Biochemist: The target is a DUF3211 domain-containing protein from Sulfolobaceae.

Target sequence: MNKSITINTSHDRQSLLIILSDPKFVLPKLFPPIKEVEVENDSFNAHGRFMAMSFNMHGNVLRGADLVYAFYLSAGGGMGQGKLTMRIKEREINLEFEYDGWMERMSGIFFMDRWFSGFARRLDEDVRMERIKRKI

Starting minibinder: EEEEEDEEVDDDDIEYAIEYLAGAADYFRRRAGDDGADAFLRALLTDDDDPIDDFSPSDRDFARVALRALRRVLRLLRRRLRRQ

Structure prediction before any mutation:
Amino acid sequence: MNKSITINTSHDRQSLLIILSDPKFVLPKLFPPIKEVEVENDSFNAHGRFMAMSFNMHGNVLRGADLVYAFYLSAGGGMGQGKLTMRIKEREINLEFEYDGWMERMSGIFFMDRWFSGFARRLDEDVRMERIKRKI
Amino acid sequence: EEEEEDEEVDDDDIEYAIEYLAGAADYFRRRAGDDGADAFLRALLTDDDDPIDDFSPSDRDFARVALRALRRVLRLLRRRLRRQ
């Protein structure tokens, strides 16, 4: 499945690059079922829970012209793979999400729009609070 | 992590499951009318996939995934209620 949104933002590109490259900030805020995230260098491991089904996500953050989160997902009921691309521009962010496998159709049909809309709606405030926390 | 450690249901799981059940029933109603929604609900409530045998292959695969998820939440909810 594919999902794409454009988010207007008041934050500068440099602040967004720093904060949105952090899986600990992005993953739980974009996908509420993700509960814990551990980061080691450019790799991350996340643990989540969706309808009482545990899953694990392992991936990398690629920091080029765009930010790319490339990952695998494993659960008792199957496996998945996906990619989240964030293109940070002047006063806007384009999110593109690709996912295939475990719970793809269910999450894509019933929850993905709400999760992405919720992330978009909270982004400016969440980034503002994070900048205060990090003093940037 | 071990699936046994995640064999409890919380309120978020229940809320997601209620929303998913309503959405799935509506999805199959739009694709196969009231009979489609009824077939999905009967399969869920009887723990038997026979009611969805006549779904298209794509819809049957989706229904099986949905049923597995919802049946798991129901089993864990029953377990939680018995421990109370």

Structural biologist: All structures and effects discussed here are computed, not measured in an experiment.

Biochemist: What do D13V and R68Q do to the starting binder?

Structural biologist: The predicted effect is negative. Binder Asp13 originally forms a salt bridge with target Arg49, touches Met51 and hydrogen-bonds to the Ala52 backbone, while binder Arg68 only grazes target Gly77. Valine cannot make those polar bonds, a plausible cause, but this candidate cannot be placed reliably on the target.

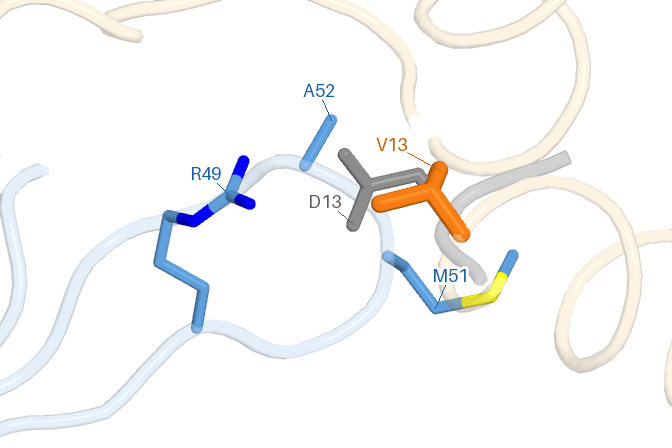
D13V, with the old side chain gray, the new one orange, and target Arg49, Met51 and Ala52 blue. The close-ups each come from a single predicted structure, whose polar contacts are dashed; the text counts only contacts that most of the models share.

Biochemist: How about E3Q, D10V and Y27I?

Structural biologist: Predicted binding is essentially unchanged, so the starting design remains the current lead. In the binder's opening loop, Gln3 gains contact with target Gly76 and position 10 still skims Arg49. In helix 1, position 27 keeps its contact with target Phe110 but loses a hydrogen bond to Arg105.

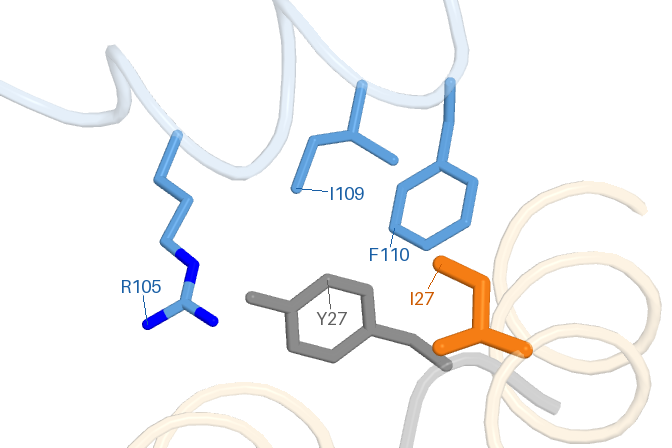
Y27I beside target Arg105, Ile109 and Phe110.

Biochemist: And D13L with Y16L?

Structural biologist: That is a far poorer predicted binder, with no dependable bound arrangement. Leucine cannot reproduce binder Asp13's polar bonds, and Tyr16 loses the ring that rested against target Pro33, Phe50, Phe111 and Trp115. Either loss could contribute.

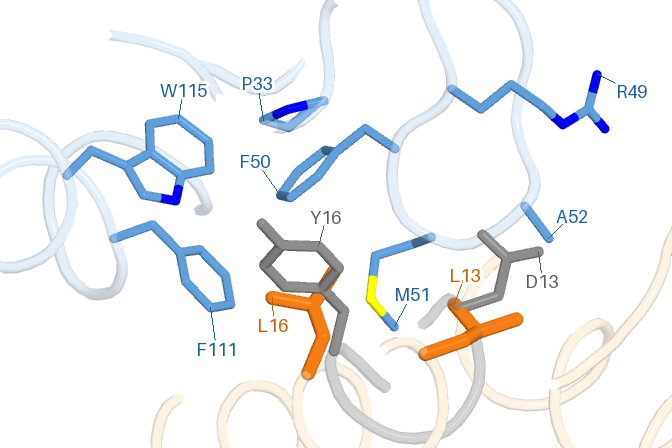
D13L and Y16L near target Arg49, Phe50, Phe111 and Trp115.

Biochemist: What does R68T do alone?

Structural biologist: Its predicted effect is neutral, and it is not kept. Binder Arg68, in helix 3, hardly reaches target Gly77 and threonine makes no lasting contact, so little seems to be at stake.

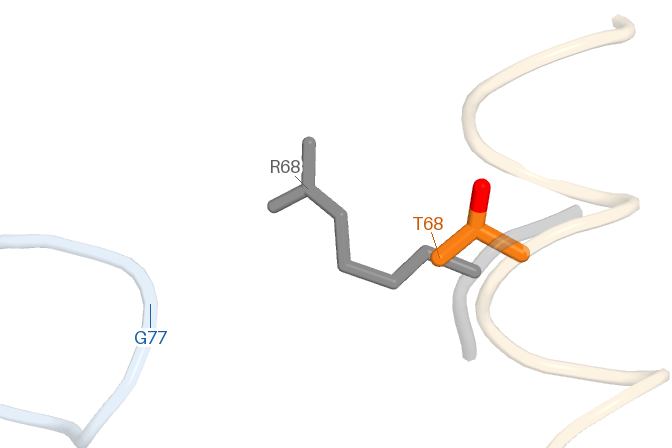
R68T near target Gly77.

Biochemist: What about D12E?

Structural biologist: This candidate is a better predicted binder and becomes the current lead. In helix 1, Asp12 only brushes target Lys35, whereas Glu12 forms a salt bridge with it. The extra methylene probably brings the carboxylate within reach.

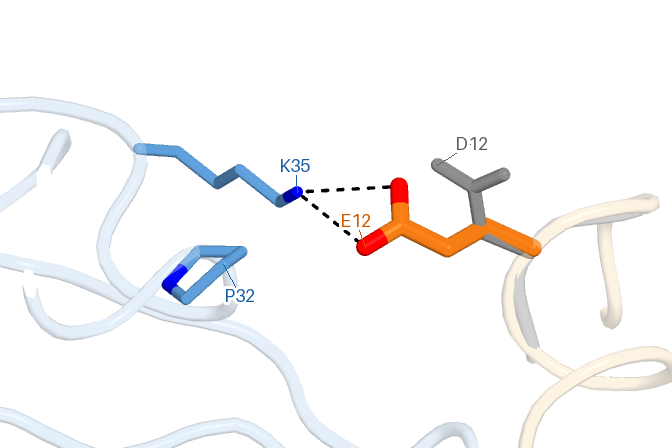
D12E beside target Pro32 and Lys35.

Biochemist: How does Y20K compare with that lead?

Structural biologist: The predicted effect is strongly negative. Binder Tyr20, in helix 1, nestles among target Met51, Met106, Phe110 and Phe111; with lysine, no convincing complex emerges. A charged group is presumably ill suited to such greasy surroundings.

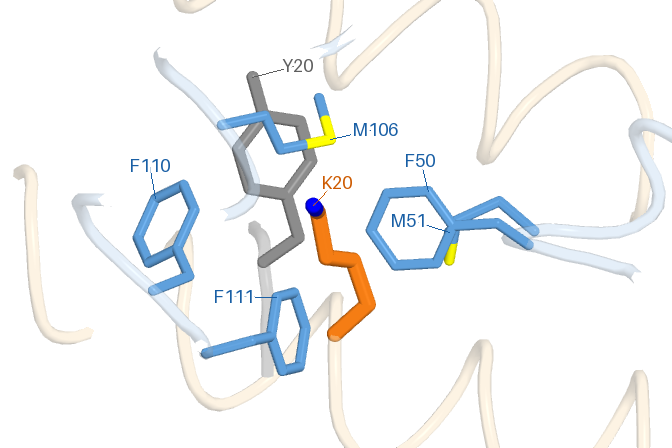
Y20K among target Met51, Met106, Phe110 and Phe111.

Biochemist: And E19W, next door?

Structural biologist: It gives a poorer predicted binder. Binder Glu19 touches target Phe111 and forms a salt bridge with Arg114. Tryptophan lies against both, but that packing apparently cannot repay the lost charge pairing.

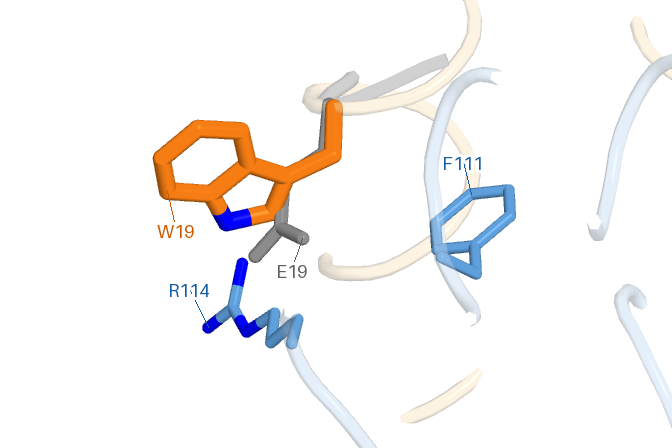
E19W beside target Phe111 and Arg114.

Biochemist: What happens with Y16S?

Structural biologist: Here the predicted effect is negative. In the current lead, Tyr16 contacts target Phe50, Phe111 and Trp115, hydrogen-bonding to the tryptophan. Serine merely skims Phe50, Met51 and Phe111. Binder Ala24 gains contact with target Phe110, seemingly too little compensation.

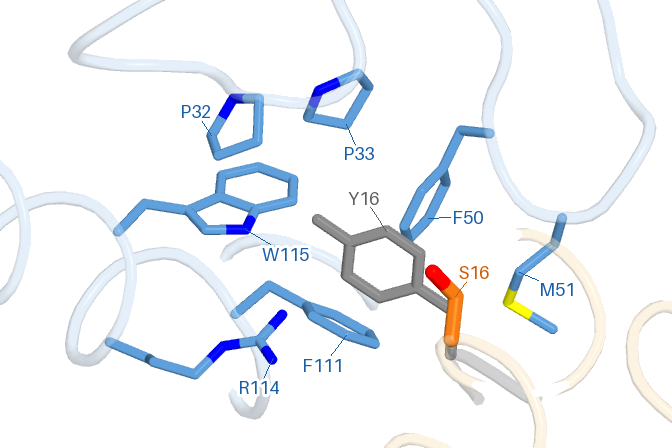
Y16S near target Phe50, Met51, Phe111 and Trp115.

Biochemist: What about D13L paired with L76Y?

Structural biologist: The result is a much poorer predicted binder whose placement is uncertain. Binder Leu76, in helix 3, scarcely meets target Ala52 to begin with. Losing Asp13's bonds to target Arg49 and Ala52 is again my suspect, though it is not isolated.

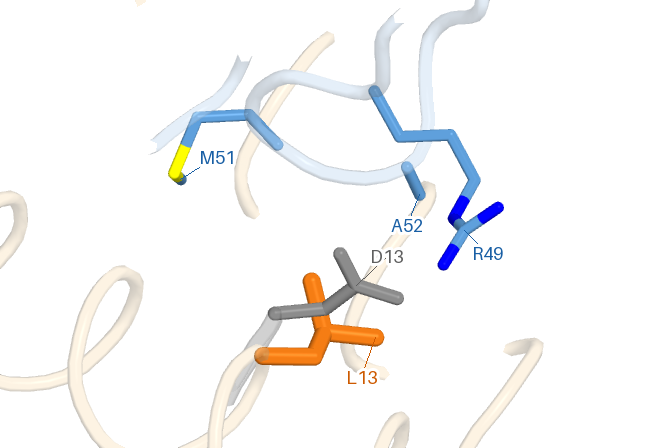
D13L beside target Arg49, Met51 and Ala52.

Biochemist: And A17G with R72P?

Structural biologist: Their predicted effect is sharply negative, leaving no trustworthy complex. Beforehand, binder Ala17 grazes target Met51 and binder Arg72 hydrogen-bonds to the target's Ala52 backbone. Proline cannot donate that bond, and both glycine and proline may destabilize their helices.

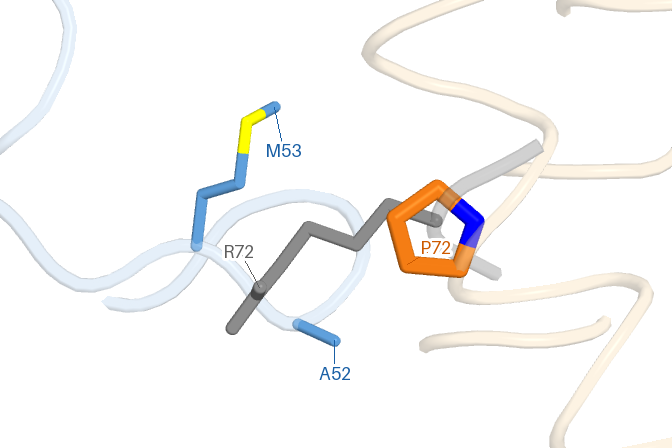
R72P near target Ala52 and Met53.

Biochemist: How do E7V, Y16D and F62L fare?

Structural biologist: The predicted effect is positive, and all three enter the current lead. Binder loop position 7 trades a salt bridge with target Arg49 and a hydrogen bond to Ser54 for packing against Ala52. Asp16 retains only target Phe50. In helix 3, Leu62 retains target Ile109 but drops Arg105, Met106 and Phe110.

The binder also shifts: its Ala17, Tyr20 and Ala24 gain target Met51, Phe50 and Phe110, respectively, while its Glu19 leaves Phe111. That repositioning may explain why losing Tyr16 is tolerated here, but no single substitution can take the credit.

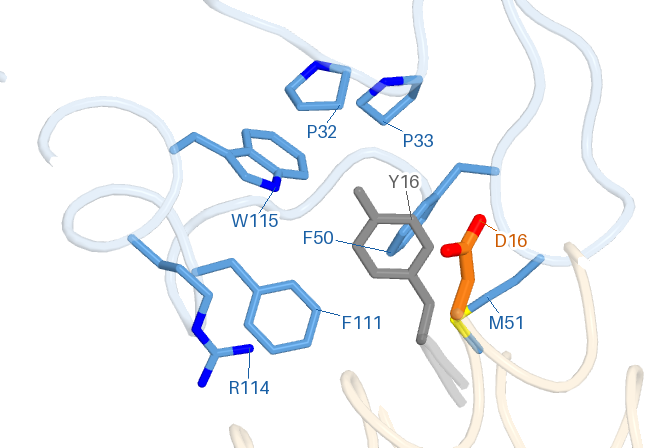
Y16D near target Phe50, Phe111 and Trp115.

Biochemist: What follows from E12K, A66L and V73A?

Structural biologist: A far poorer predicted binder. Lys12 loses the salt bridge to target Lys35 and brings a like charge. In helix 3, Leu66 adds target Met106 to its Phe110 contact, but Ala73 nearly lets go of Met51. Binder Ser58 gains a backbone hydrogen bond to target Arg105, while binder Ala24 and Phe28 stop packing against Phe110, and Arg72 against Ala52. The losses probably outweigh the gains.

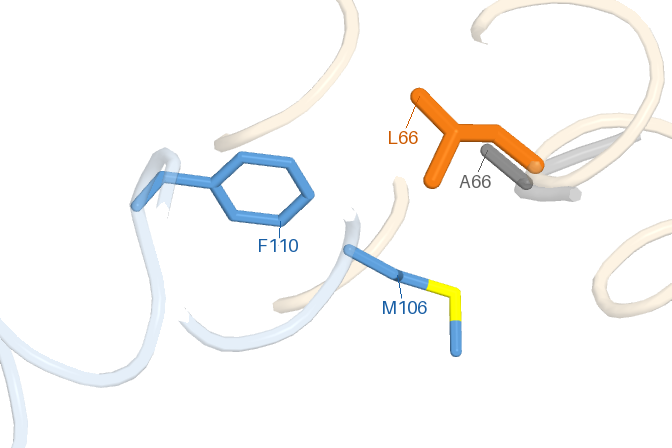
A66L beside target Met106 and Phe110.

Biochemist: And V7E with Y20F?

Structural biologist: Together their predicted effect is negative. Binder position 7 loses target Ala52 and finds no stable partner. Phe20 exchanges target Phe50 for Met106, keeping Met51, Phe110 and Phe111, and binder Leu62 gains target Arg105. These contacts do not settle which substitution is responsible.

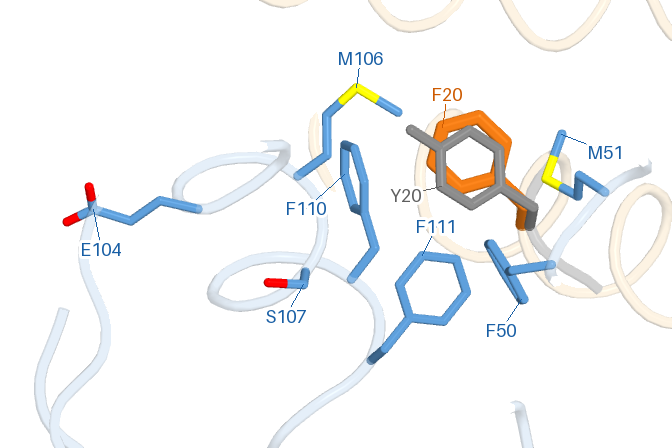
Y20F among target Phe50, Met51, Met106, Phe110 and Phe111.

Biochemist: What does Y27I do by itself?

Structural biologist: Predicted binding stays about level, so the current lead keeps tyrosine. Ile27 touches target Ile109 as well as Phe110, and binder Asp10 gains a salt bridge with target Arg49. However, binder Tyr20, Ala24 and Phe28 lose Phe110, perhaps cancelling the benefit.

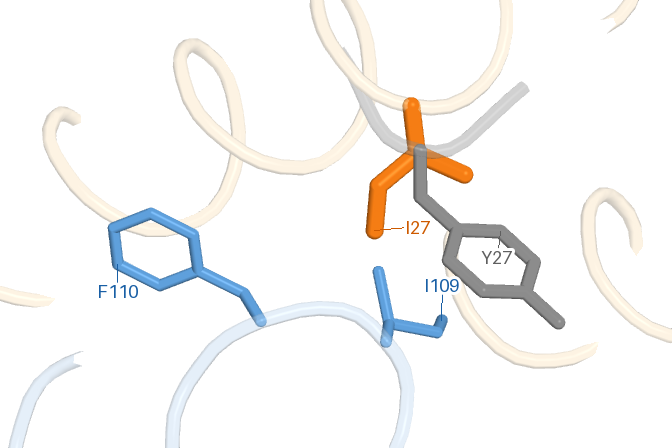
Y27I beside target Ile109 and Phe110.

Biochemist: How about Y20F with A69M?

Structural biologist: This pair makes a better predicted binder and is carried forward. In helix 3, Ala69 hardly reaches target Met51, whereas Met69 settles against Met51, Met53 and Met103. Phe20 again swaps target Phe50 for Met106. Binder Asp10 pairs with target Arg49 and Leu62 gains Arg105 and Met106, while binder Phe28 and Ala66 lose Phe110. A flexible, nonpolar methionine plausibly suits this methionine-rich patch, although its contribution is not isolated.

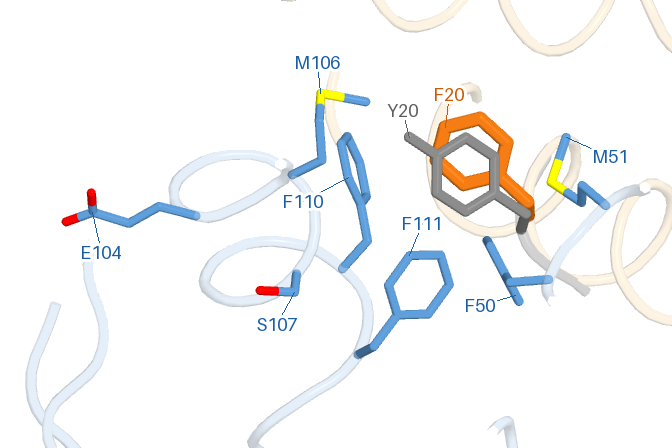
Y20F with target Phe50, Met51, Met106, Phe110 and Phe111.

Biochemist: What about D16E, F20R and Y27F?

Structural biologist: The predicted effect is large and negative. Binder Glu16 keeps target Phe50 and adds a hydrogen bond to the Met51 backbone. Arg20 trades target Met106 for Phe50, and Phe27 trades Phe110 for Gly108. Binder Met69 gains target Phe50, but Asp10 loses its salt bridge, and Asp13 its Met51 contact and Ala52 hydrogen bond. As with lysine, burying a charge at position 20 is a likely culprit.

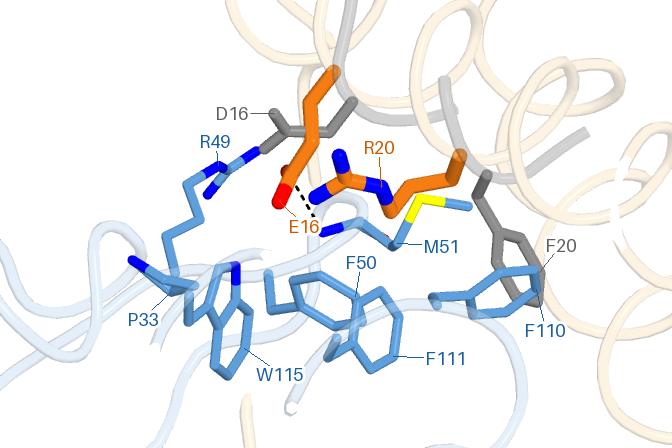
F20R and D16E among target Phe50, Met51, Phe110 and Phe111.

Biochemist: Which candidate is best overall?

Structural biologist: The one carrying E7V, D12E, Y16D, Y20F, F62L and A69M. It is a far better predicted binder than the start, with a confidently modelled interface.

Final sequence: EEEEEDVEVDDEDIEDAIEFLAGAADYFRRRAGDDGADAFLRALLTDDDDPIDDFSPSDRDLARVALRMLRRVLRLLRRRLRRQ

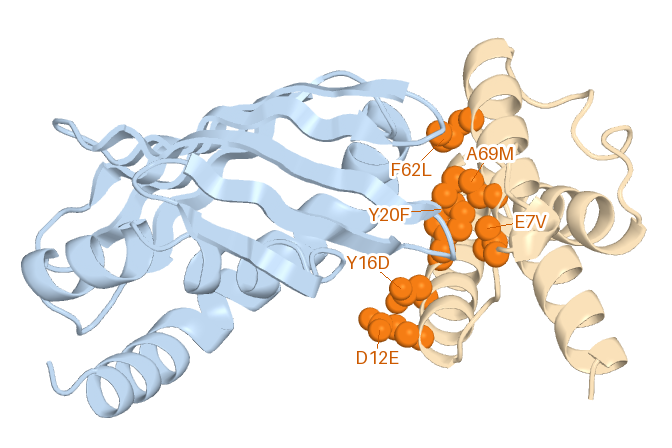
The final complex, with the target pale blue, the binder pale orange and side chains that differ from the start as orange spheres.

Biochemist: So what does this target want from a binder?

Structural biologist: The predictions favor a nonpolar center: an aromatic ring at binder position 20 against target Met51, Met106, Phe110 and Phe111, supported by hydrophobic side chains at 27, 62, 70 and 73. Met69, favored together with Phe20, extends this packing to target Met53 and Met103.

Around that center, they favor acidic binder residues facing basic target ones: Glu12 with Lys35, Asp13 with Arg49, and Glu19 with Arg114. Binder Asp13 and Arg72 also hold the target backbone at Ala52. Position 16 depends on context, since serine alone is disfavored but aspartate is accepted alongside Val7 and Leu62.

The predictions argue against positive charge at 20 and tryptophan at 19. Less directly, because those substitutions come with others, they discourage nonpolar replacements for Asp13, lysine at 12, and glycine or proline within the contacting helices.